# Designing a minibinder against an Ohtaekwangia thioredoxin family protein

## The starting design

The starting design is a helical minibinder of 65 residues, set against a thioredoxin family protein from Ohtaekwangia sp. Every structure and binding effect here is a computational prediction, with no experimental measurement behind it.

Target sequence: MESLKHVTGIHPGISLQGFSLIYLYTDWCIPCAMMAPVLDNFSKSTNTTVIPVNIEKRPAEASIFEVYDIPTFILFKDAEVVWQHSGIISETTLREIVQSIQKTQ

Starting binder sequence: NDEEVEEAMEEIRELIEEYGFENLSKEKQEFLTQLLEWVSNNKGKFDEELLEEAIAFVRSILENQ

Backbone model:
Amino acid sequence: MESLKHVTGIHPGISLQGFSLIYLYTDWCIPCAMMAPVLDNFSKSTNTTVIPVNIEKRPAEASIFEVYDIPTFILFKDAEVVWQHSGIISETTLREIVQSIQKTQ
Amino acid sequence: NDEEVEEAMEEIRELIEEYGFENLSKEKQEFLTQLLEWVSNNKGKFDEELLEEAIAFVRSILENQ
């Protein structure tokens, strides 16, 4: 039941159908750098559009989300938030979340 | 879990030594130093899969220019 508290708009990269993953990060963030290969593999294996948002370089894009920690992941299905997580996360967990949501249709 | 993190950190150090820390660019040297420090300070955030991902990530950095 965890959803974003309030999203003030729709990020233009989010797919109207299917899964999109917003990934909030900064360039100086060590754990964020570790996530790059995890997200690449996740994107390919689940056909999910990954949309990286650098919160320091793109503050207007980042302001759509009220995020206090990085990295932060926000999963959308059909332009609706269905899951979010702050902190490092494994590819397996990301894949299982998508699979679980797909089954509930 | 802390013991598994320490073992992964040692594996990372061994990979860096095998490649030759001084053969790396200054940027990679600083990054890998900070990565080991971050892992050491955040042991509770890792599970076995994330530790394997960290090791694989370091190996990729060492193998790429």
């Amino acid at each position: 039941m965890e959803s974003l508290k309030h999203v003030t708009g729709i990020h233009p990269g989010i797919s109207l159908q299917g899964f999109s993953l917003i990934y909030l990060y900064t360039d100086w963030c060590i754990p964020c750098a570790m996530m790059a290969p995890v997200l690449d593999n996740f994107s390919k294996s689940t056909n999910t559009t990954v949309i990286p948002v650098n919160i320091e370089k793109r503050p207007a894009e980042a302001s759509i989300f009220e995020v206090y920690d990085i990295p932060t992941f926000i999963l959308f299905k059909d332009a609706e938030v269905v899951w979010q997580h702050s902190g490092i996360i494994s590819e397996t967990t990301l894949r299982e979340i998508v699979q679980s949501i797909q089954k509930t249709q | 879990n802390d013991e598994e993190v320490e073992e992964a950190m040692e594996e990372i150090r061994e990979l860096i030594e095998e490649y030759g820390f001084e053969n790396l660019s200054k940027e990679k040297q600083e990054f890998l130093t900070q990565l080991l420090e971050w892992v050491s300070n955040n042991k509770g955030k890792f599970d076995e899969e994330l530790l394997e991902e960290a090791i694989a990530f370091v190996r990729s950095i060492l193998e790429n220019q």

The binder's second and third helices cover two neighbouring parts of the target: a largely hydrophobic helical stretch from Ile30 to Val38, and a loop from Gly87 to Ser90 that leads into another helix. Binder residues Phe31, Gln34, Leu35, Glu53 and Phe57 lie on the helical stretch, while Trp38 and Phe46 bridge it and the loop. The binder's Lys45 and Leu50 rest on the loop, and its Glu49 hydrogen-bonds to target Thr92 just beyond.

Each variant is made from the best design so far, called the parent, and compared with it. All changes are in the binder.

## Lys45Tyr + Leu50Ile

Lys45, in the second helix, rests on target Ile88, and Leu50, in the third, covers target Ile88, Ile89 and Ser90. Carrying both changes, the design is probably a weaker binder than the parent, which stays.

The variant has no reliable modelled position on the target. Isoleucine branches close to the backbone and may fit the loop less well than leucine, but the tyrosine could equally be responsible.

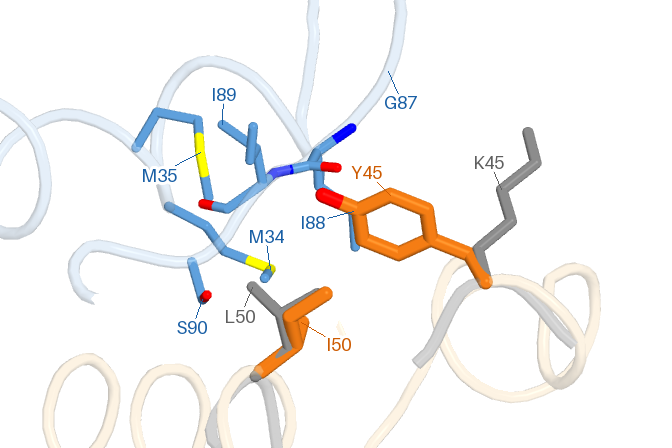
Lys45Tyr + Leu50Ile laid onto the parent's pose near target Met34, Met35 and Gly87 to Ser90, with old side chains gray, new ones orange and target residues blue. Each close-up shows one of several predicted models, with close polar atoms joined by dashes; some don't hold up in repeat predictions, and the text doesn't count them.

## Leu50Tyr + Phe57Tyr

Leu50 sits on the target loop, and Phe57, further along the third helix, lies against target Ala33 and Met34. The variant is predicted to bind less strongly than the parent and is set aside.

Its placement is uncertain. Both changes bring a hydroxyl into largely nonpolar surroundings, which may be costly without a hydrogen-bond partner.

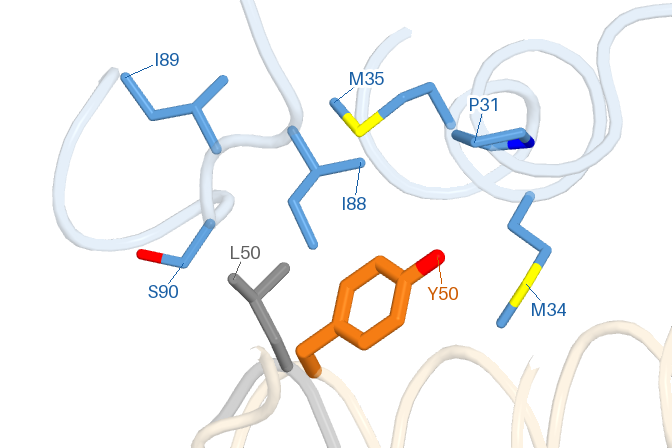
Leu50Tyr beside target Met34, Met35 and Ile88 to Ser90.

## Trp38Phe + Glu49Gln

Trp38, in the second helix, spans target Ile30, Pro31 and Ile88. Glu49, in the third, touches target Ser90 and hydrogen-bonds to the side chain and backbone of Thr92. The variant's modelled grip on the target loosens, so the parent stands.

No dependable arrangement emerges. A smaller ring may bridge the site less well, and a neutral amide may accept hydrogen bonds more weakly than a carboxylate.

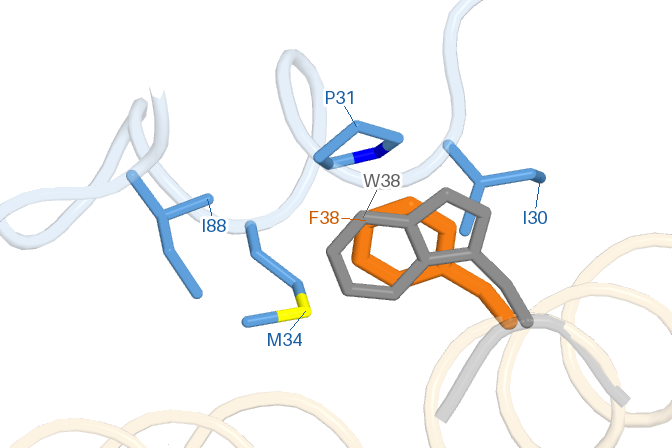
Trp38Phe laid onto the parent's pose among target Ile30, Pro31, Met34 and Ile88.

## Lys45Gln

Lys45 lies against target Ile88 without hydrogen-bonding to it. Lys45Gln is a large predicted gain for binding, and this variant becomes the parent.

Gln45 keeps the packing and adds a hydrogen bond to the backbone of target Ile88. Loops often leave backbone groups free, and glutamine's amide can pair with them. That bond, perhaps helped by removing a charge beside a hydrophobic residue, likely explains the gain.

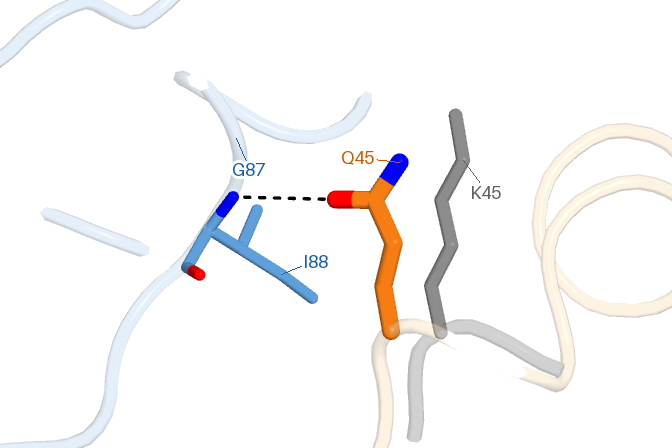
Lys45Gln next to target Gly87 and Ile88.

## Phe31Pro + Glu49Phe

Phe31, in the second helix, contacts target Ile30 and Ala33. Glu49 bonds to target Thr92, though it sits near the like charge of target Glu91. With these changes, the computed hold on the target is much looser, and neither is kept.

The model cannot place this variant with confidence. Proline can disturb a helix, and phenylalanine cannot make the glutamate's hydrogen bonds, so either could do harm.

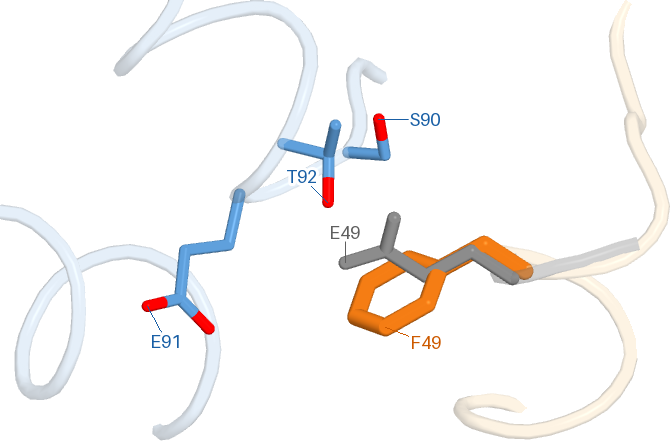
Glu49Phe laid onto the parent's pose by target Ser90, Glu91 and Thr92.

## Gln45Trp + Ala54Gln

Gln45 bonds to the backbone of target Ile88, and Ala54, in the third helix, touches target Met34. What this pair does, in the prediction, is sharply reduce binding. The parent remains.

Trp45 lies on target Gly87 and Ile88 but lacks the backbone bond. Gln54 packs against target Met34 and bonds to its backbone. Elsewhere, binder Trp38 and Phe57 gain contacts, Leu35 and Glu53 lose some, and Glu53 comes near the like charge of target Glu91. Losing the Gln45 bond is a plausible cause, though the paired change and these shifts leave it unproven.

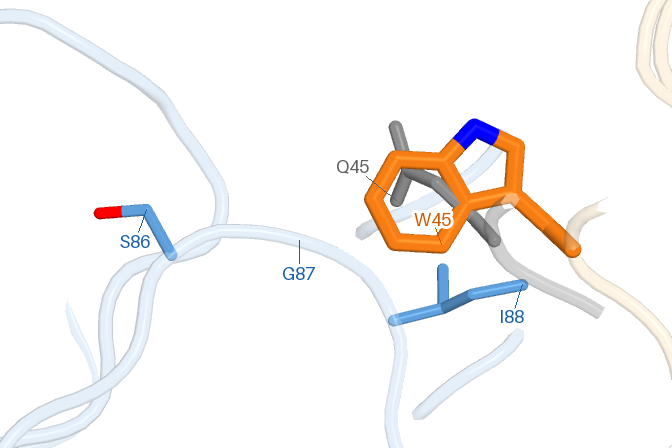
Gln45Trp alongside target Ser86, Gly87 and Ile88.

## Glu48Asp

Glu48, in the third helix, has no lasting contact with the target. Carrying Glu48Asp, the binder probably binds much like the parent, which is retained.

Asp48 has the same charge and also stays clear of the target, so its shorter length presumably matters little.

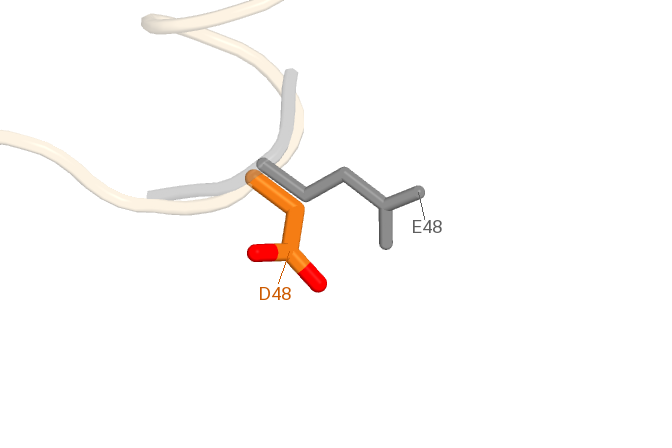
Glu48Asp, with no target residue close enough to draw.

## Phe31Tyr + Glu53Leu

Phe31 touches target Ile30 and Ala33, while Glu53, in the third helix, rests on target Val38. The variant is predicted to bind more strongly than the parent and replaces it.

Tyr31 keeps only the Ile30 contact, and Leu53 settles on target Met34. Binder Gln34 and Ala54 ease away from target Ile30 and Met34, respectively. Leucine plausibly suits this hydrophobic surface better than a carboxylate, but the two changes share the credit.

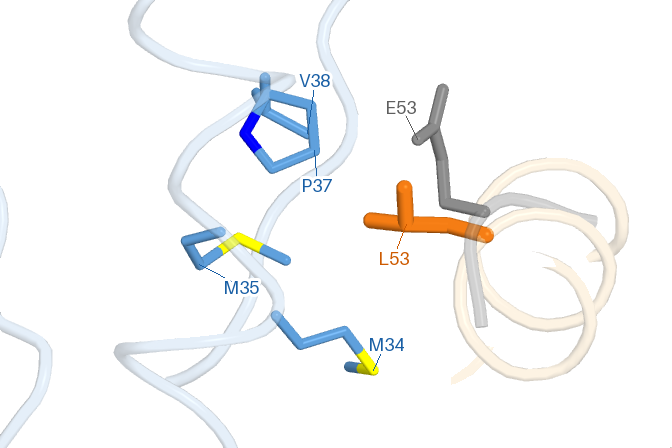
Glu53Leu facing target Met34, Met35, Pro37 and Val38.

## Gln34Glu

Binder Gln34, in the second helix, now only grazes target Ile30. The variant's predicted grip neither tightens nor loosens appreciably, and the parent keeps its place.

Glu34 does pack against target Ile30, but a charged side chain probably gains little from touching a nonpolar one.

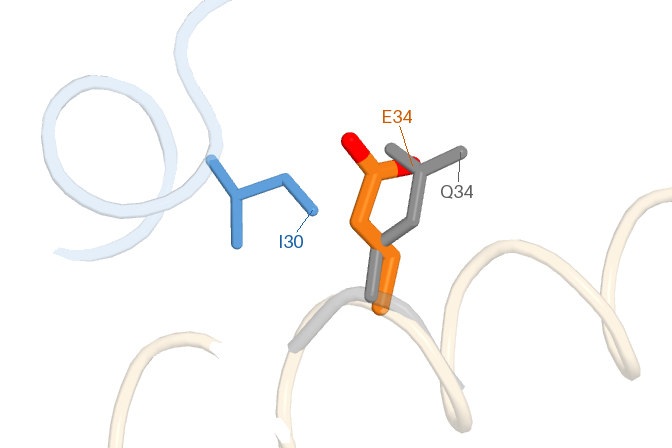
Gln34Glu next to target Ile30.

## Leu50Arg

Leu50 covers target Ile88, Ile89 and Ser90. Leu50Arg is a large predicted loss for binding and is discarded.

The variant finds no convincing position on the target. As the only change, arginine is responsible, probably because a long, charged side chain fits badly where leucine was packed. The earlier isoleucine and tyrosine variants are also consistent with a need for leucine's particular shape.

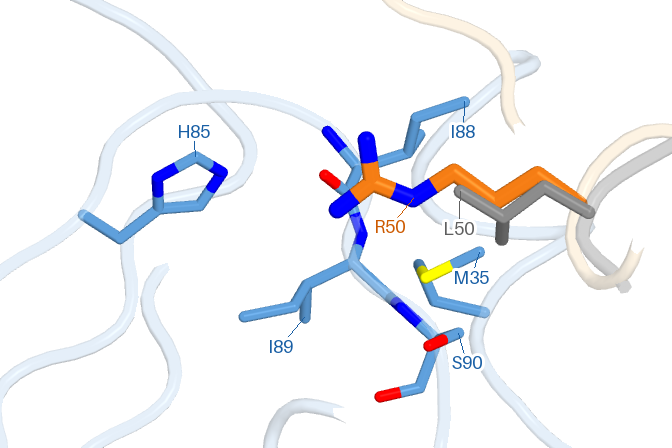
Leu50Arg laid onto the parent's pose near target Met35, His85 and Ile88 to Ser90.

## Asp47Glu + Glu49Gly

Asp47, in the loop before the third helix, brushes target Ser90 and Thr93. Glu49 touches target Ser90 and hydrogen-bonds to target Thr92 and the backbone of Glu91. With both changed, the modelled hold is looser, and the parent stays.

Glu47 bonds to target Ser90 and Thr93, while Gly49 makes no lasting contact. Binder Tyr31, Gln34 and Trp38 gain contacts with target Ile30, and binder Phe46 leaves target Met34. The new interactions may fail to replace those of Glu49, and glycine may also destabilize the helix.

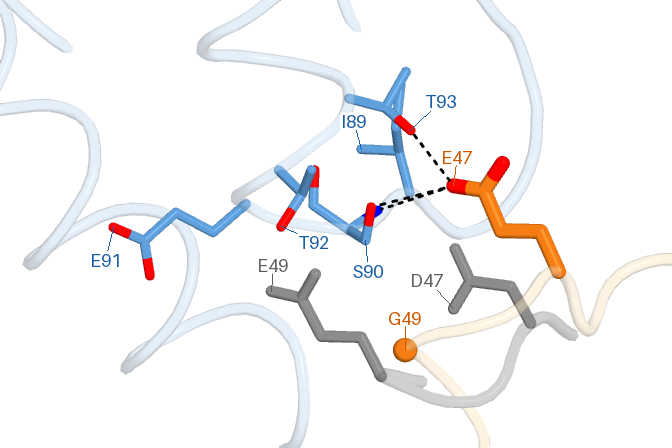
Asp47Glu + Glu49Gly beside target Ile89 to Thr93.

## Gln45Lys + Leu53Glu

Gln45 bonds to the backbone of target Ile88, and Leu53 lies on target Met34. What restoring the two starting residues does is greatly reduce predicted binding, so the parent is unchanged.

The variant's placement is unreliable. The result fits the view that an amide suits the loop and a nonpolar side chain suits the helical stretch, without showing how much each contributes.

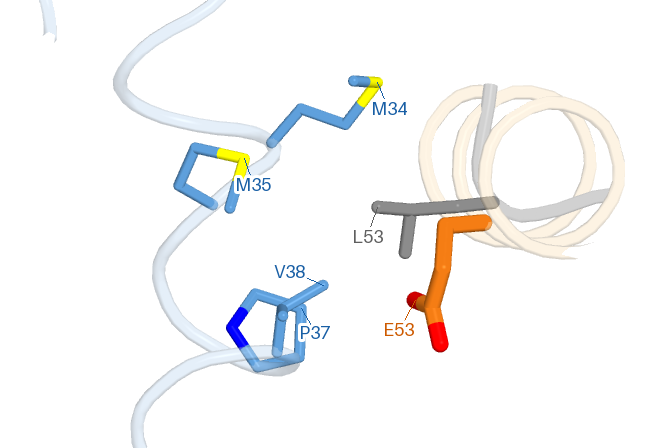
Leu53Glu near target Met34, Met35, Pro37 and Val38.

## Asn42Ser + Ala54Leu

Asn42, in the second helix, has no persistent target contact, and Ala54 scarcely reaches target Met34. Carrying both changes, the design is probably a stronger binder than the parent, and it becomes the new parent.

Ser42 stays off the target, while Leu54 packs against target Met34. Binder Trp38 also gains contact with that methionine as Phe46 loses it. Fuller hydrophobic cover of target Met34 is the likely reason, although the leucine is not tested alone.

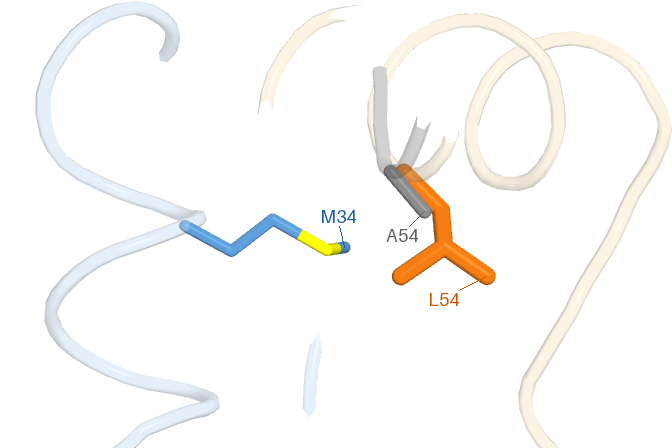
Ala54Leu against target Met34.

## Leu54Val + Phe57Trp

Leu54 rests on target Met34, and Phe57 on target Ala33 and Met34. This variant is expected to bind far less strongly than the parent and is dropped.

Val54 and Trp57 touch the same target residues as before, and a few contacts even appear elsewhere, so the contacts do not explain the loss. Valine's weaker preference for helices or tryptophan's bulk may play a part.

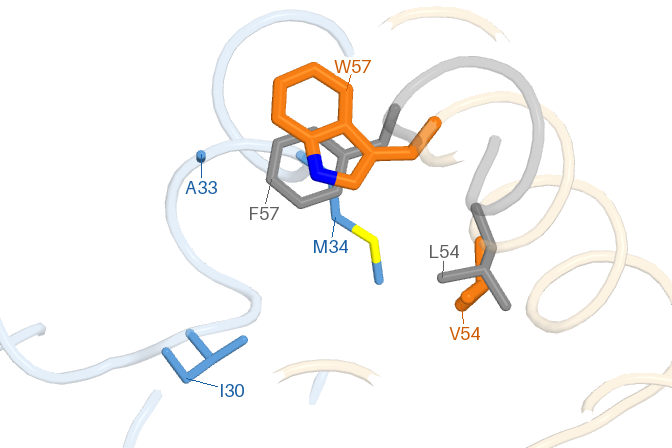
Leu54Val + Phe57Trp by target Ile30, Ala33 and Met34.

## Met9Ile

Met9, in the first helix, makes no regular contact with the target. The computed grip of the Met9Ile variant is about the same, so the parent stands.

Ile9 is also away from the interface, which probably accounts for the tolerance.

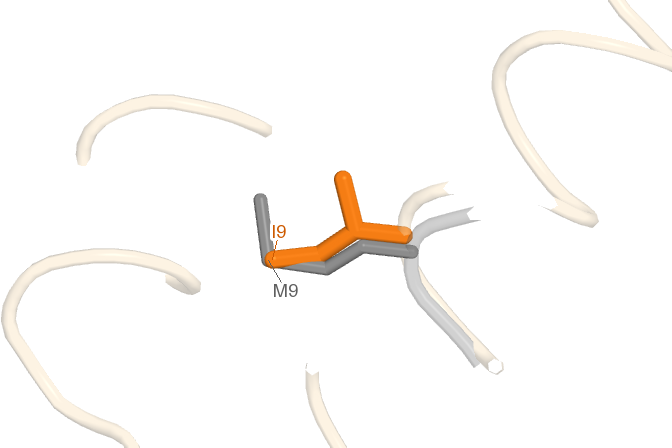
Met9Ile, with no target residue within drawing range.

## Glu3Gln + Ser40Gly

Neither Glu3, in the first helix, nor Ser40, in the second, steadily touches the target. The pair is roughly binding-neutral in the prediction and is not carried forward.

Gln3 and Gly40 likewise stay off the target, apparently leaving the binding face undisturbed.

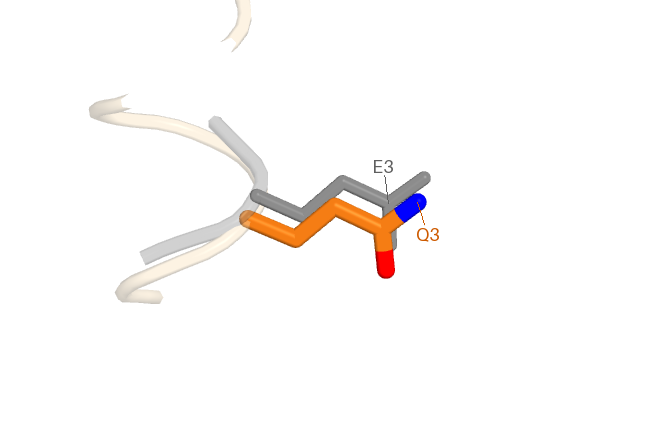
Glu3Gln, with no target residue near enough to show.

## The resulting design

The best design overall carries Phe31Tyr + Asn42Ser + Lys45Gln + Glu53Leu + Ala54Leu. It is predicted to bind far more strongly than the starting design, with a confidently modelled interface.

Final binder sequence: NDEEVEEAMEEIRELIEEYGFENLSKEKQEYLTQLLEWVSNSKGQFDEELLELLIAFVRSILENQ

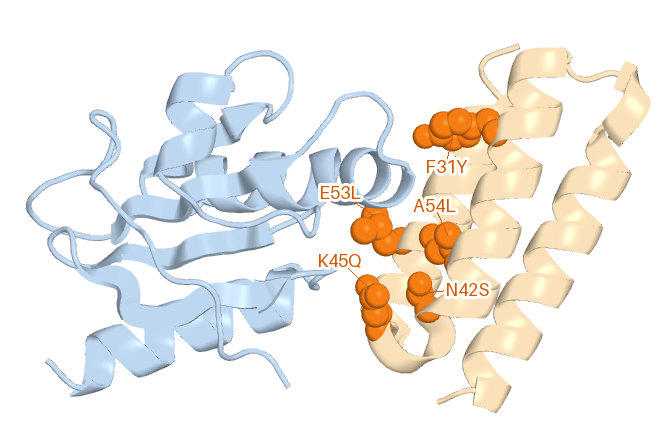
The whole final complex, with the target pale blue, the binder pale orange and side chains that differ from the start as orange spheres.

## What the target wants from a binder

On the target's helical stretch, the predictions favor hydrophobic cover. Binder Leu53, Leu54 and Phe57 gather around target Met34, binder Tyr31 and Leu35 lie on target Ile30, and binder Trp38 links target Pro31 and Met34 to Ile88.

Along the target loop, they favor close packing combined with well-placed polar groups. Binder Phe46 and Leu50 supply the packing, and Glu49 bonds to target Thr92 despite the nearby charge of Glu91. The best-supported single improvement is glutamine at binder position 45, which bonds to the backbone of target Ile88.

The predictions argue most directly against arginine at binder position 50 and lysine at 45. Replacing binder Trp38, Glu49 or Phe57 also looks risky, as do proline at 31 and valine at 54, though that evidence comes only from paired changes. Changes confined to positions away from the target make little predicted difference, and extra contacts alone do not guarantee tighter modelled binding.